# Fitting a nanobody to a bacterial helix-turn-helix protein

The site on this bacterial HTH cro/C1-type domain-containing protein poses a mixed chemical problem. Its helices display oily side chains beside acidic ones, so a binder must cover nonpolar surface while leaving nearby charges with water or a polar partner.

Target: MELKILKTRKDYKQALERFSELFQAVPGTKESDEADVLALLISNYEEEHFVINSPSPIEAIQYRMEQQGLTNKELADILGYKSRVTDLFKRNRKINLNMIRRLHEALHIPLETLIKEY

Starting nanobody: EVQLVESGGGLVQPGRSLTLSCAASGFVSIIKIMTWYRQAPGKQRELVAFIYAEVSNYADSVKGRFTISRDNAKNSIYLQMNSLRPEDTALYYCAAATDLRGLLTNTMDYWGQGTQVTVSS

Predicted starting complex, target first:
């Protein structure tokens, strides 16, 4: 495949298909080098045009907890939440505005992530 | 963290079919690629199939016989294995990566425990 910046969704889809053809390329070959470059071009397009793995508010909270080593008890203390936080993670309850403020302040999650519909 | 749980393995006769399932849980939104690997006794682990965005592909040895599919609502992938041969006997692993480069280097970030498939007369 010709090496160039992916400008359109058509370019992106073509790069995905070519990458999928090269997935077993032997290291050190031209095909392996092409696959490495395609991976970079695909990632760049995804970063500029859409976040493929954009997390829901719940997933963002879980990720920050994992990064910081927080337990569910510690999260409950931060939220002032008397019910088990597992109801929140099972999506039986939605986060409210008070929780959003506390999560933003304590876990440094961007407000725009926390207010996303889920 | 992501957890992967496989199911559907078993003992089958040559020419028969099996469907493997893999359910993902935890931080599933960070997963870019989901894959099936297999490892036969005394052999290196090999990639069988992968699915990424709207593309999928297969190892040559299983092309035309195996089909990978995805159910996003259940965060699950499946491997439909048709026309099974004794050479398909292996421990089958579900694996996932957060980066495309993991597929090229066979370095997945998350692995299941594996499910045994045995094809024997």
């Amino acid at each position: 495949m010709e090496l160039k910046i992916l400008k359109t969704r058509k370019d992106y889809k073509q790069a995905l298909e070519r990458f999928s053809e090269l997935f077993q390329a032997v290291p050190g070959t031209k095909e392996s080098d092409e696959a490495d470059v395609l991976a970079l071009l695909i990632s760049n397009y995804e970063e500029e045009h859409f976040v493929i793995n954009s997390p829901s508010p719940i997933e963002a909270i879980q990720y920050r907890m994992e990064q910081q080593g927080l337990t569910n008890k510690e999260l409950a203390d931060i939220l002032g939440y008397k019910s088990r936080v597992t109801d929140l993670f099972k999506r039986n309850r939605k986060i409210n505005l008070n929780m959003i403020r506390r999560l933003h302040e304590a876990l440094h999650i961007p407000l725009e992530t926390l207010i996303k519909e889920y | 963290e992501v957890q992967l749980v496989e199911s559907g393995g078993g003992l089958v006769q040559p020419g028969r079919s099996l469907t493997l399932s893999c359910a993902a849980s935890g931080f599933v939104s960070i997963i870019k690629i989901m894959t099936w690997y297999r490892q036969a006794p005394g052999k290196q682990r090999e990639l069988v199939a992968f699915i990424y965005a709207e593309v999928s592909n297969y190892a040559d040895s299983v092309k035309g016989r195996f089909t990978i599919s995805r159910d996003n609502a259940k965060n699950s992938i499946y491997l439909q294995m048709n026309s099974l041969r004794p050479e398909d006997t292996a421990l089958y692993y579900c694996a996932a990566a957060t980066d495309l480069r993991g597929l090229l280097t066979n370095t997945m970030d998350y692995w299941g425990q594996g499910t045994q498939v045995t094809v024997s007369s």

Numbering is sequential along each chain, and CDR1, CDR2 and CDR3 are the nanobody's binding loops. All structures and binding changes are computed by a predictive model, not measured. Each variant is compared with the parent sequence, the best design so far, and its substitutions carry forward only if it improves on that parent.

## Variant 1

Q: What happens with S29A in CDR1 and F50V in CDR2?

A: The variant is expected to be a weaker binder. In the parent, Ser29 hydrogen-bonds to target Glu59, and Phe50 rests against target Ser20 and Phe23. The substitutions remove a hydroxyl and an aromatic ring, but the new complex is too uncertain to show which matters.

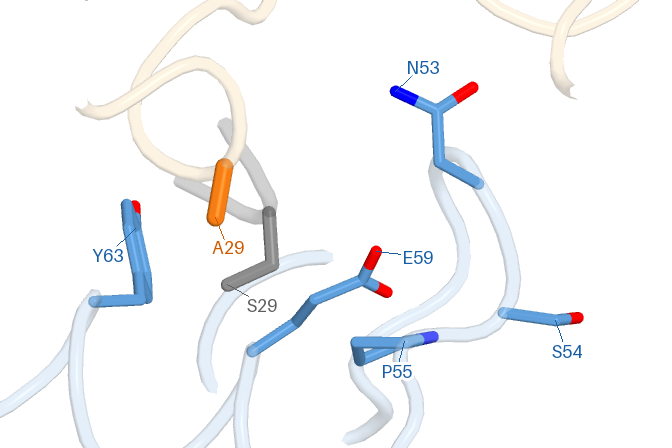
S29A near target Glu59 and Tyr63, with the old side chain gray, the new one orange and target residues blue. Here and below, any dashes link polar atoms that lie close in one sampled model; only those that persist from model to model count as bonds in the text.

## Variant 2

Q: How do E54S and N57D, both in CDR2, fare?

A: Weaker binding is predicted. The parent's Glu54 grazes target Arg9 and Lys13, while its Asn57 meets target Phe23 and hydrogen-bonds to the Ser20 backbone. Aspartate cannot donate that bond, though without a reliable structure this explanation is tentative.

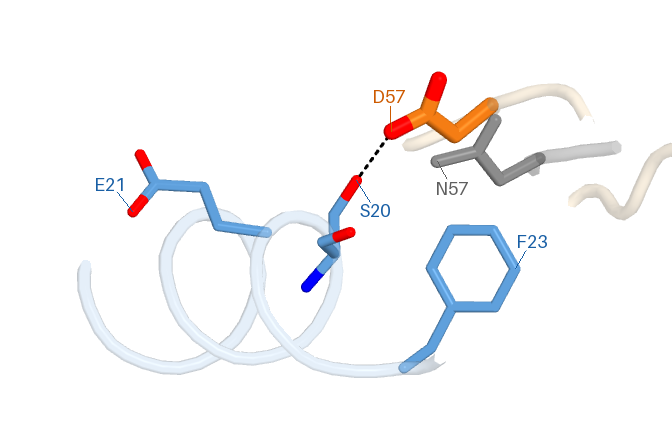
N57D beside target Ser20, Glu21 and Phe23.

## Variant 3

Q: What does V28F do in CDR1?

A: Expected binding is about the same. Binder Val28 only brushes target Glu59, and the larger ring finds no lasting partner. Binder Ile30 and Ile31 gain contacts with target Tyr63 and Asn53, respectively, to no evident benefit.

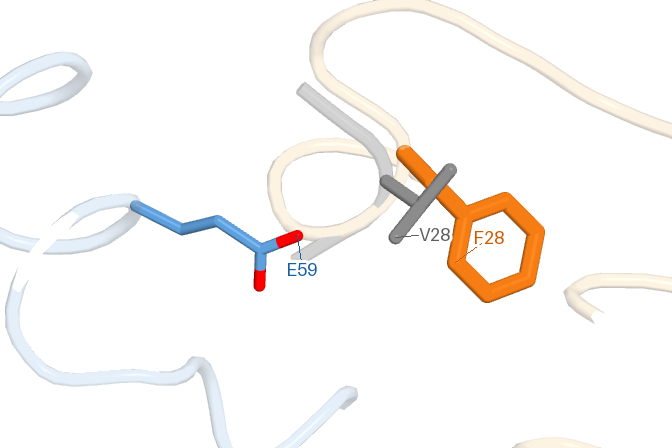
V28F near target Glu59.

## Variant 4

Q: What about F50V alone in CDR2?

A: This is expected to be a weaker binder, and it cannot be placed reliably on the target. Valine is probably too short to replace the ring that covers target Ser20 and Phe23. This substitution could by itself account for variant 1.

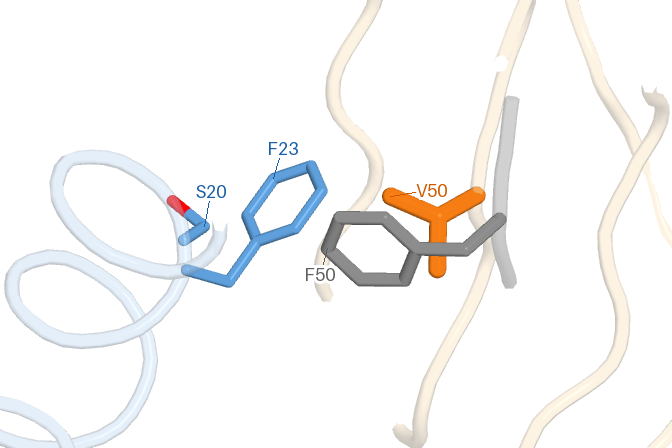
F50V beside target Ser20 and Phe23.

## Variant 5

Q: What follows from F27H in CDR1 with A53L in CDR2?

A: Predicted binding hardly moves. Binder Phe27 lies against target Glu59, Gln62, Tyr63 and Glu66, and histidine keeps none of these contacts. Binder Leu53 reaches target Tyr12 and Asn53, whereas alanine only skims Leu16. The effects may cancel, or both may be small.

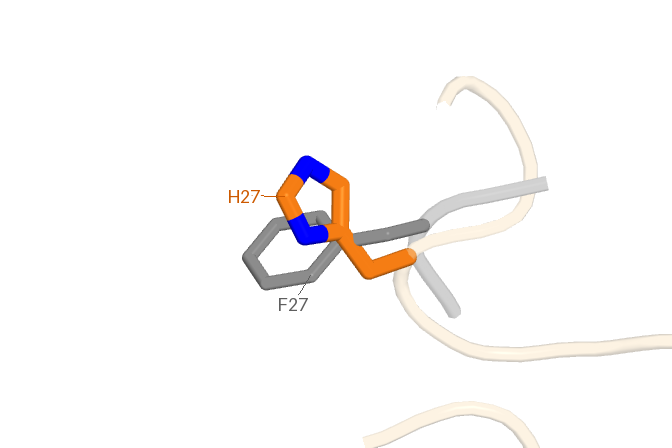
F27H, with the old binder overlaid on the new pose.

## Variant 6

Q: How does CDR3 respond to L100W?

A: A weaker binder is expected. Binder Leu100 nestles among target Phe19, Ala39 and Ile42. Tryptophan is also hydrophobic but may be too bulky for that space, although no dependable structure emerges to confirm this.

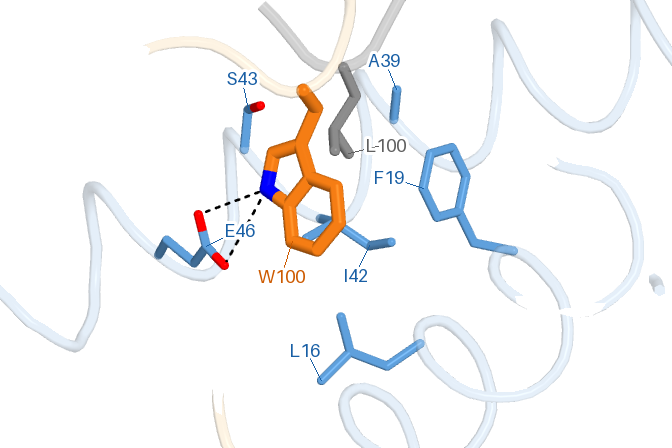
L100W among target Phe19, Ala39 and Ile42.

## Variant 7

Q: What comes of I30R in CDR1 and Y58V in CDR2?

A: The prediction is essentially unchanged. Before and after, binder position 30 only brushes target Asn53, and position 58 target Phe23. Such peripheral positions probably tolerate varied chemistry.

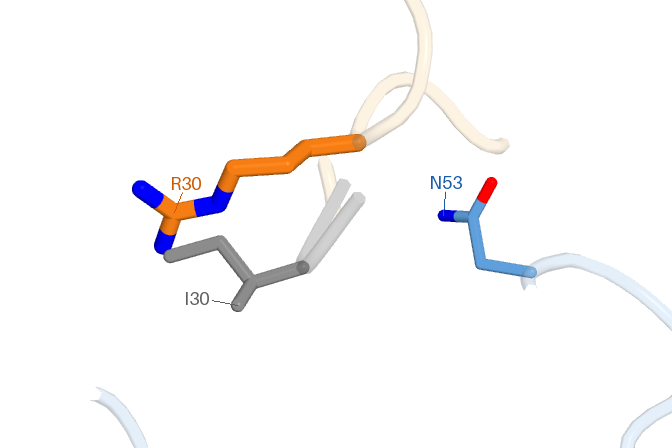
I30R near target Asn53.

## Variant 8

Q: What do I33L in CDR1 and D99E in CDR3 do?

A: The variant is expected to be a stronger binder and becomes the parent sequence. Neither position holds a steady target contact, before or after. Binder Tyr52 gains packing against target Glu46, while binder Phe27 and Arg101 lose target Glu66 and Ala39, respectively. An effect on loop shape is possible, but the contacts do not clearly explain the gain.

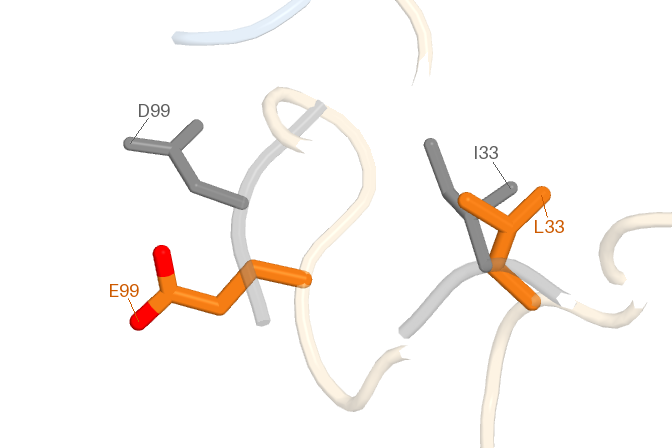
I33L and D99E in the binder.

## Variant 9

Q: How does S29K in CDR1 fare alongside Y52M in CDR2?

A: Binding is predicted to weaken. The nanobody shifts and loses the hydrogen bonds from its Ser29 to target Glu59 and from its Tyr52 to target Glu46. Methionine touches target Leu16 and Phe19 but offers no hydroxyl to an acid. Either substitution could be responsible.

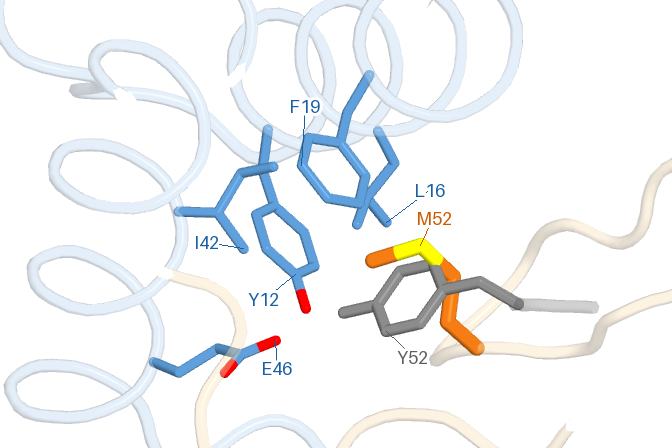
Y52M among target Leu16, Phe19 and Glu46.

## Variant 10

Q: What happens when V28T in CDR1 accompanies N57D in CDR2?

A: An about equally strong binder is expected. Binder position 28 stays out of steady contact. Binder Asp57 loses the hydrogen bond to target Ser20 but still meets Phe23. That bond seems dispensable here, perhaps offset by a new backbone hydrogen bond between binder Tyr58 and target Gln24.

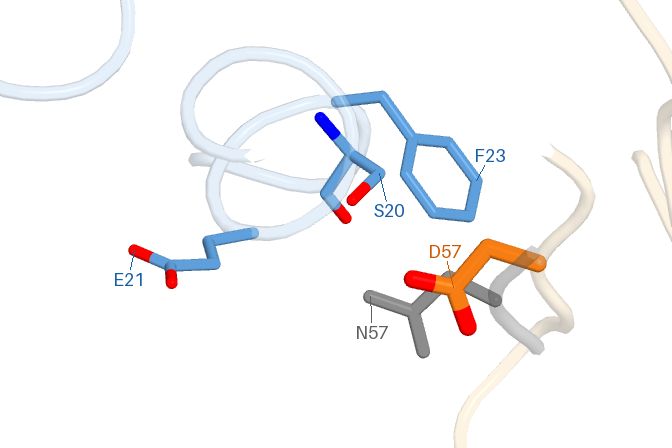
N57D near target Ser20, Glu21 and Phe23.

## Variant 11

Q: What is the effect of L104W in CDR3?

A: Predicted binding holds level. Tryptophan keeps leucine's contacts with target Phe19 and Ala35 and trades Phe23 and Asp36 for Ala25. There appears to be more room here than at binder position 100.

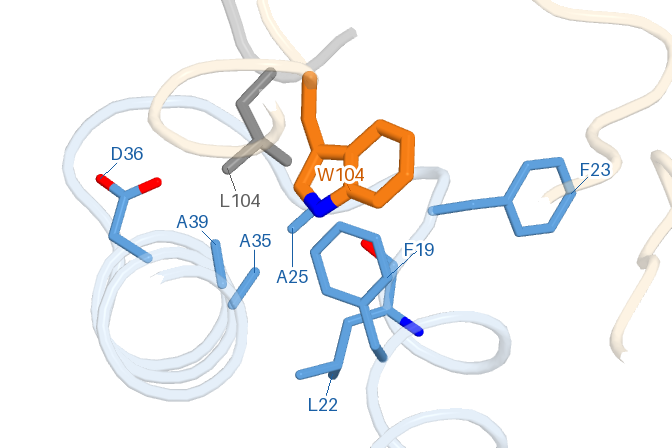
L104W among target Phe19, Phe23, Ala25 and Ala35.

## Variant 12

Q: How does T98M in CDR3 compare with the parent?

A: Little change in binding is expected. The parent's Thr98 touches and hydrogen-bonds to target Tyr63, and methionine does neither. Binder Phe27 and Ser29 also let go of target Glu59, suggesting that this patch contributes little.

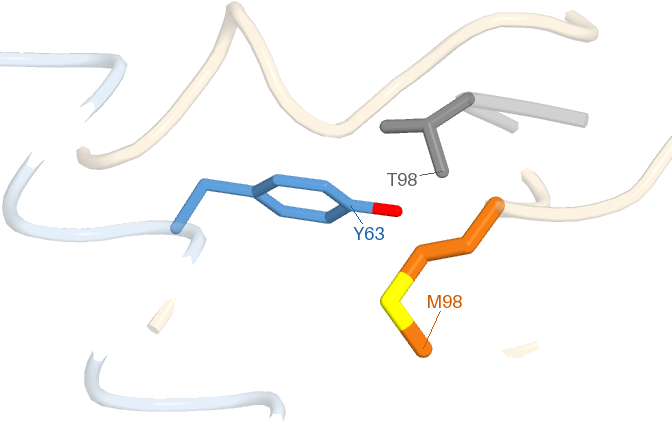
T98M near target Tyr63.

## Variant 13

Q: What results from Y52K in CDR2 with T98L in CDR3?

A: The variant is predicted to roughly match its parent. Binder Leu98 loses target Tyr63, while binder Lys52 still touches target Leu16 and replaces tyrosine's hydrogen bond to Glu46 with a salt bridge. Unlike methionine, lysine has a hydrogen-bond donor at its tip, which may let it stand in for tyrosine.

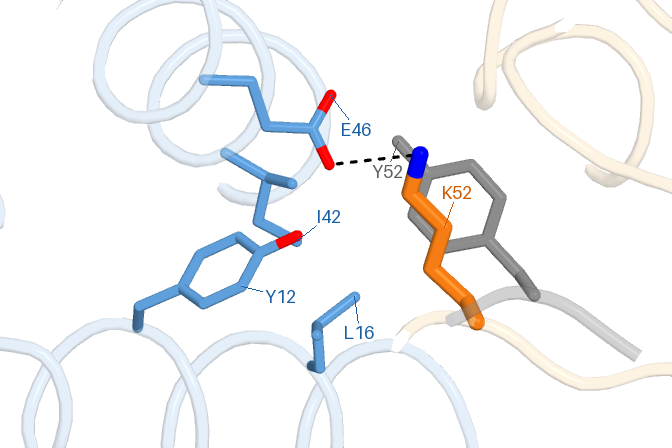
Y52K beside target Leu16 and Glu46.

## Variant 14

Q: What do F27Y in CDR1 and F50V in CDR2 do together?

A: They are expected to make a weaker binder. In a shifted pose, binder Tyr27 adds target Pro55 and Tyr63 to the existing Glu59 contact and hydrogen-bonds to the Glu59 backbone. Binder Val50, however, loses target Ser20 and Phe23. Given variant 4, the missing ring is the likelier cause.

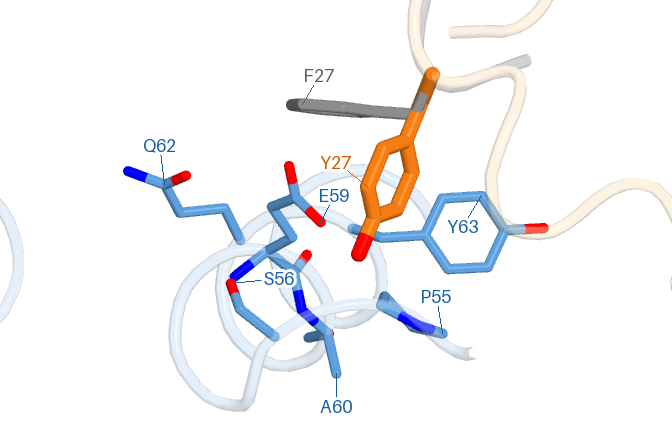
F27Y among target Pro55, Glu59 and Tyr63.

## Variant 15

Q: What about E54S alone in CDR2?

A: A stronger binder is expected, and E54S joins the parent sequence. Glutamate lies against target Lys13, whereas serine just grazes Leu16. The nanobody shifts, and its Phe27 and Ser29 leave target Glu59. A small neutral residue may let CDR2 settle better, but variant 2 suggests that the benefit depends on the surrounding sequence.

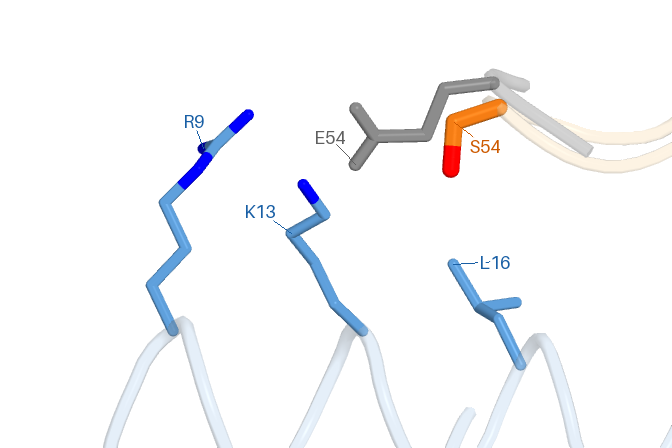
E54S near target Arg9, Lys13 and Leu16.

## Variant 16

Q: How do Y58S in CDR2 and G102S in CDR3 fare?

A: Predicted binding strengthens, and both enter the parent sequence. Binder position 58 still only brushes target Phe23, and position 102 has no lasting contact either way. Binder Asp60 gains a backbone hydrogen bond to target Gln24, but that also appears in variant 7 without benefit. Replacing glycine may stiffen CDR3, though neither substitution is tested alone.

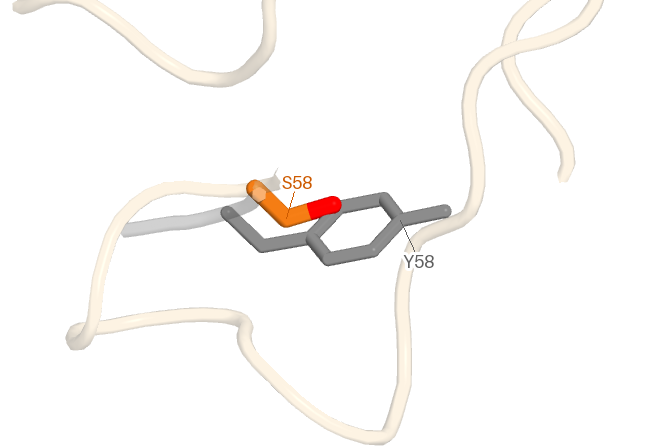
Y58S in the binder.

## Variant 17

Q: What follows from F50V and S58N, both in CDR2?

A: This is expected to be a far weaker binder. Binder Val50 keeps target Phe23 but loses Ser20, and binder Asn58 remains peripheral. Binder Tyr52 gives up target Glu46 for hydrogen bonds to the Leu16 and Ser20 backbone. Phe50 may therefore help position its neighbors, although S58N could share the blame.

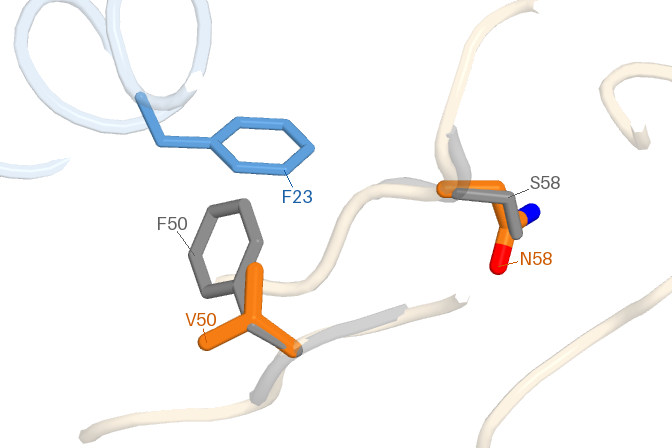
F50V and S58N near target Phe23, with the old binder overlaid on the new pose.

## Variant 18

Q: What happens with I31H in CDR1 and R101N in CDR3?

A: Weaker binding is expected. The salt bridge from binder Arg101 to target Asp36 disappears, and the nanobody shifts. Binder position 31 has no steady contact before or after, so the short, uncharged asparagine is the more plausible cause, though it is not isolated.

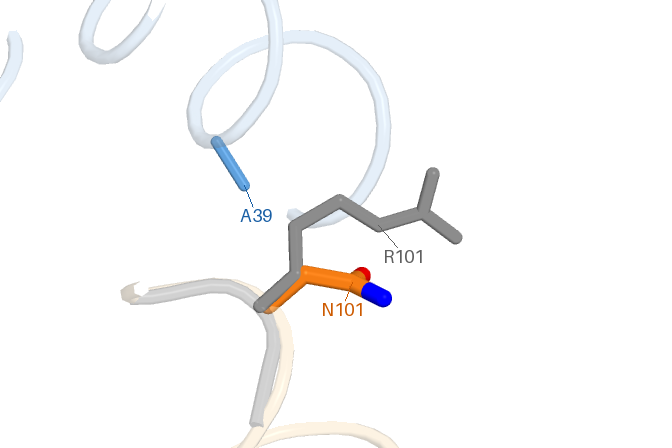
R101N near target Ala39, with the old binder overlaid on the new pose.

## What this target wants from a binder

The best design is variant 16, carrying I33L, E54S, Y58S, D99E and G102S. It is expected to be a far stronger binder than the starting nanobody, and its interface is modelled with moderate confidence.

Final sequence: EVQLVESGGGLVQPGRSLTLSCAASGFVSIIKLMTWYRQAPGKQRELVAFIYASVSNSADSVKGRFTISRDNAKNSIYLQMNSLRPEDTALYYCAAATELRSLLTNTMDYWGQGTQVTVSS

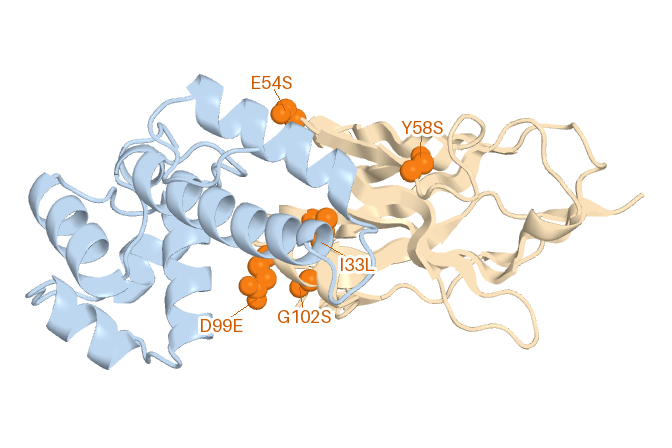
The final complex, with the target pale blue, the binder pale orange and side chains that differ from the start as orange spheres.

The predictions favor hydrophobic cover for the target's helical face, supplied mainly by CDR2 and CDR3. In the binder, aromatic Phe50 lies over target Ser20 and Phe23, and Leu100 fits among target Phe19, Ala39 and Ile42. Binder Leu47, Val55, Asn57, Leu103 and Leu104 complete the cover.

They also favor partners for the neighboring acids: binder Arg101 for target Asp36, and a donor such as tyrosine or lysine at binder position 52 for target Glu46. Contacts around target Glu59 and Tyr63 appear dispensable. The predicted gains come from the binder's rim or away from the target, with serine at position 54 and the pairs I33L with D99E and Y58S with G102S.

The predictions argue against shrinking binder Phe50 to valine or enlarging Leu100 to tryptophan and, less certainly, against leaving target Asp36 or Glu46 without a polar partner.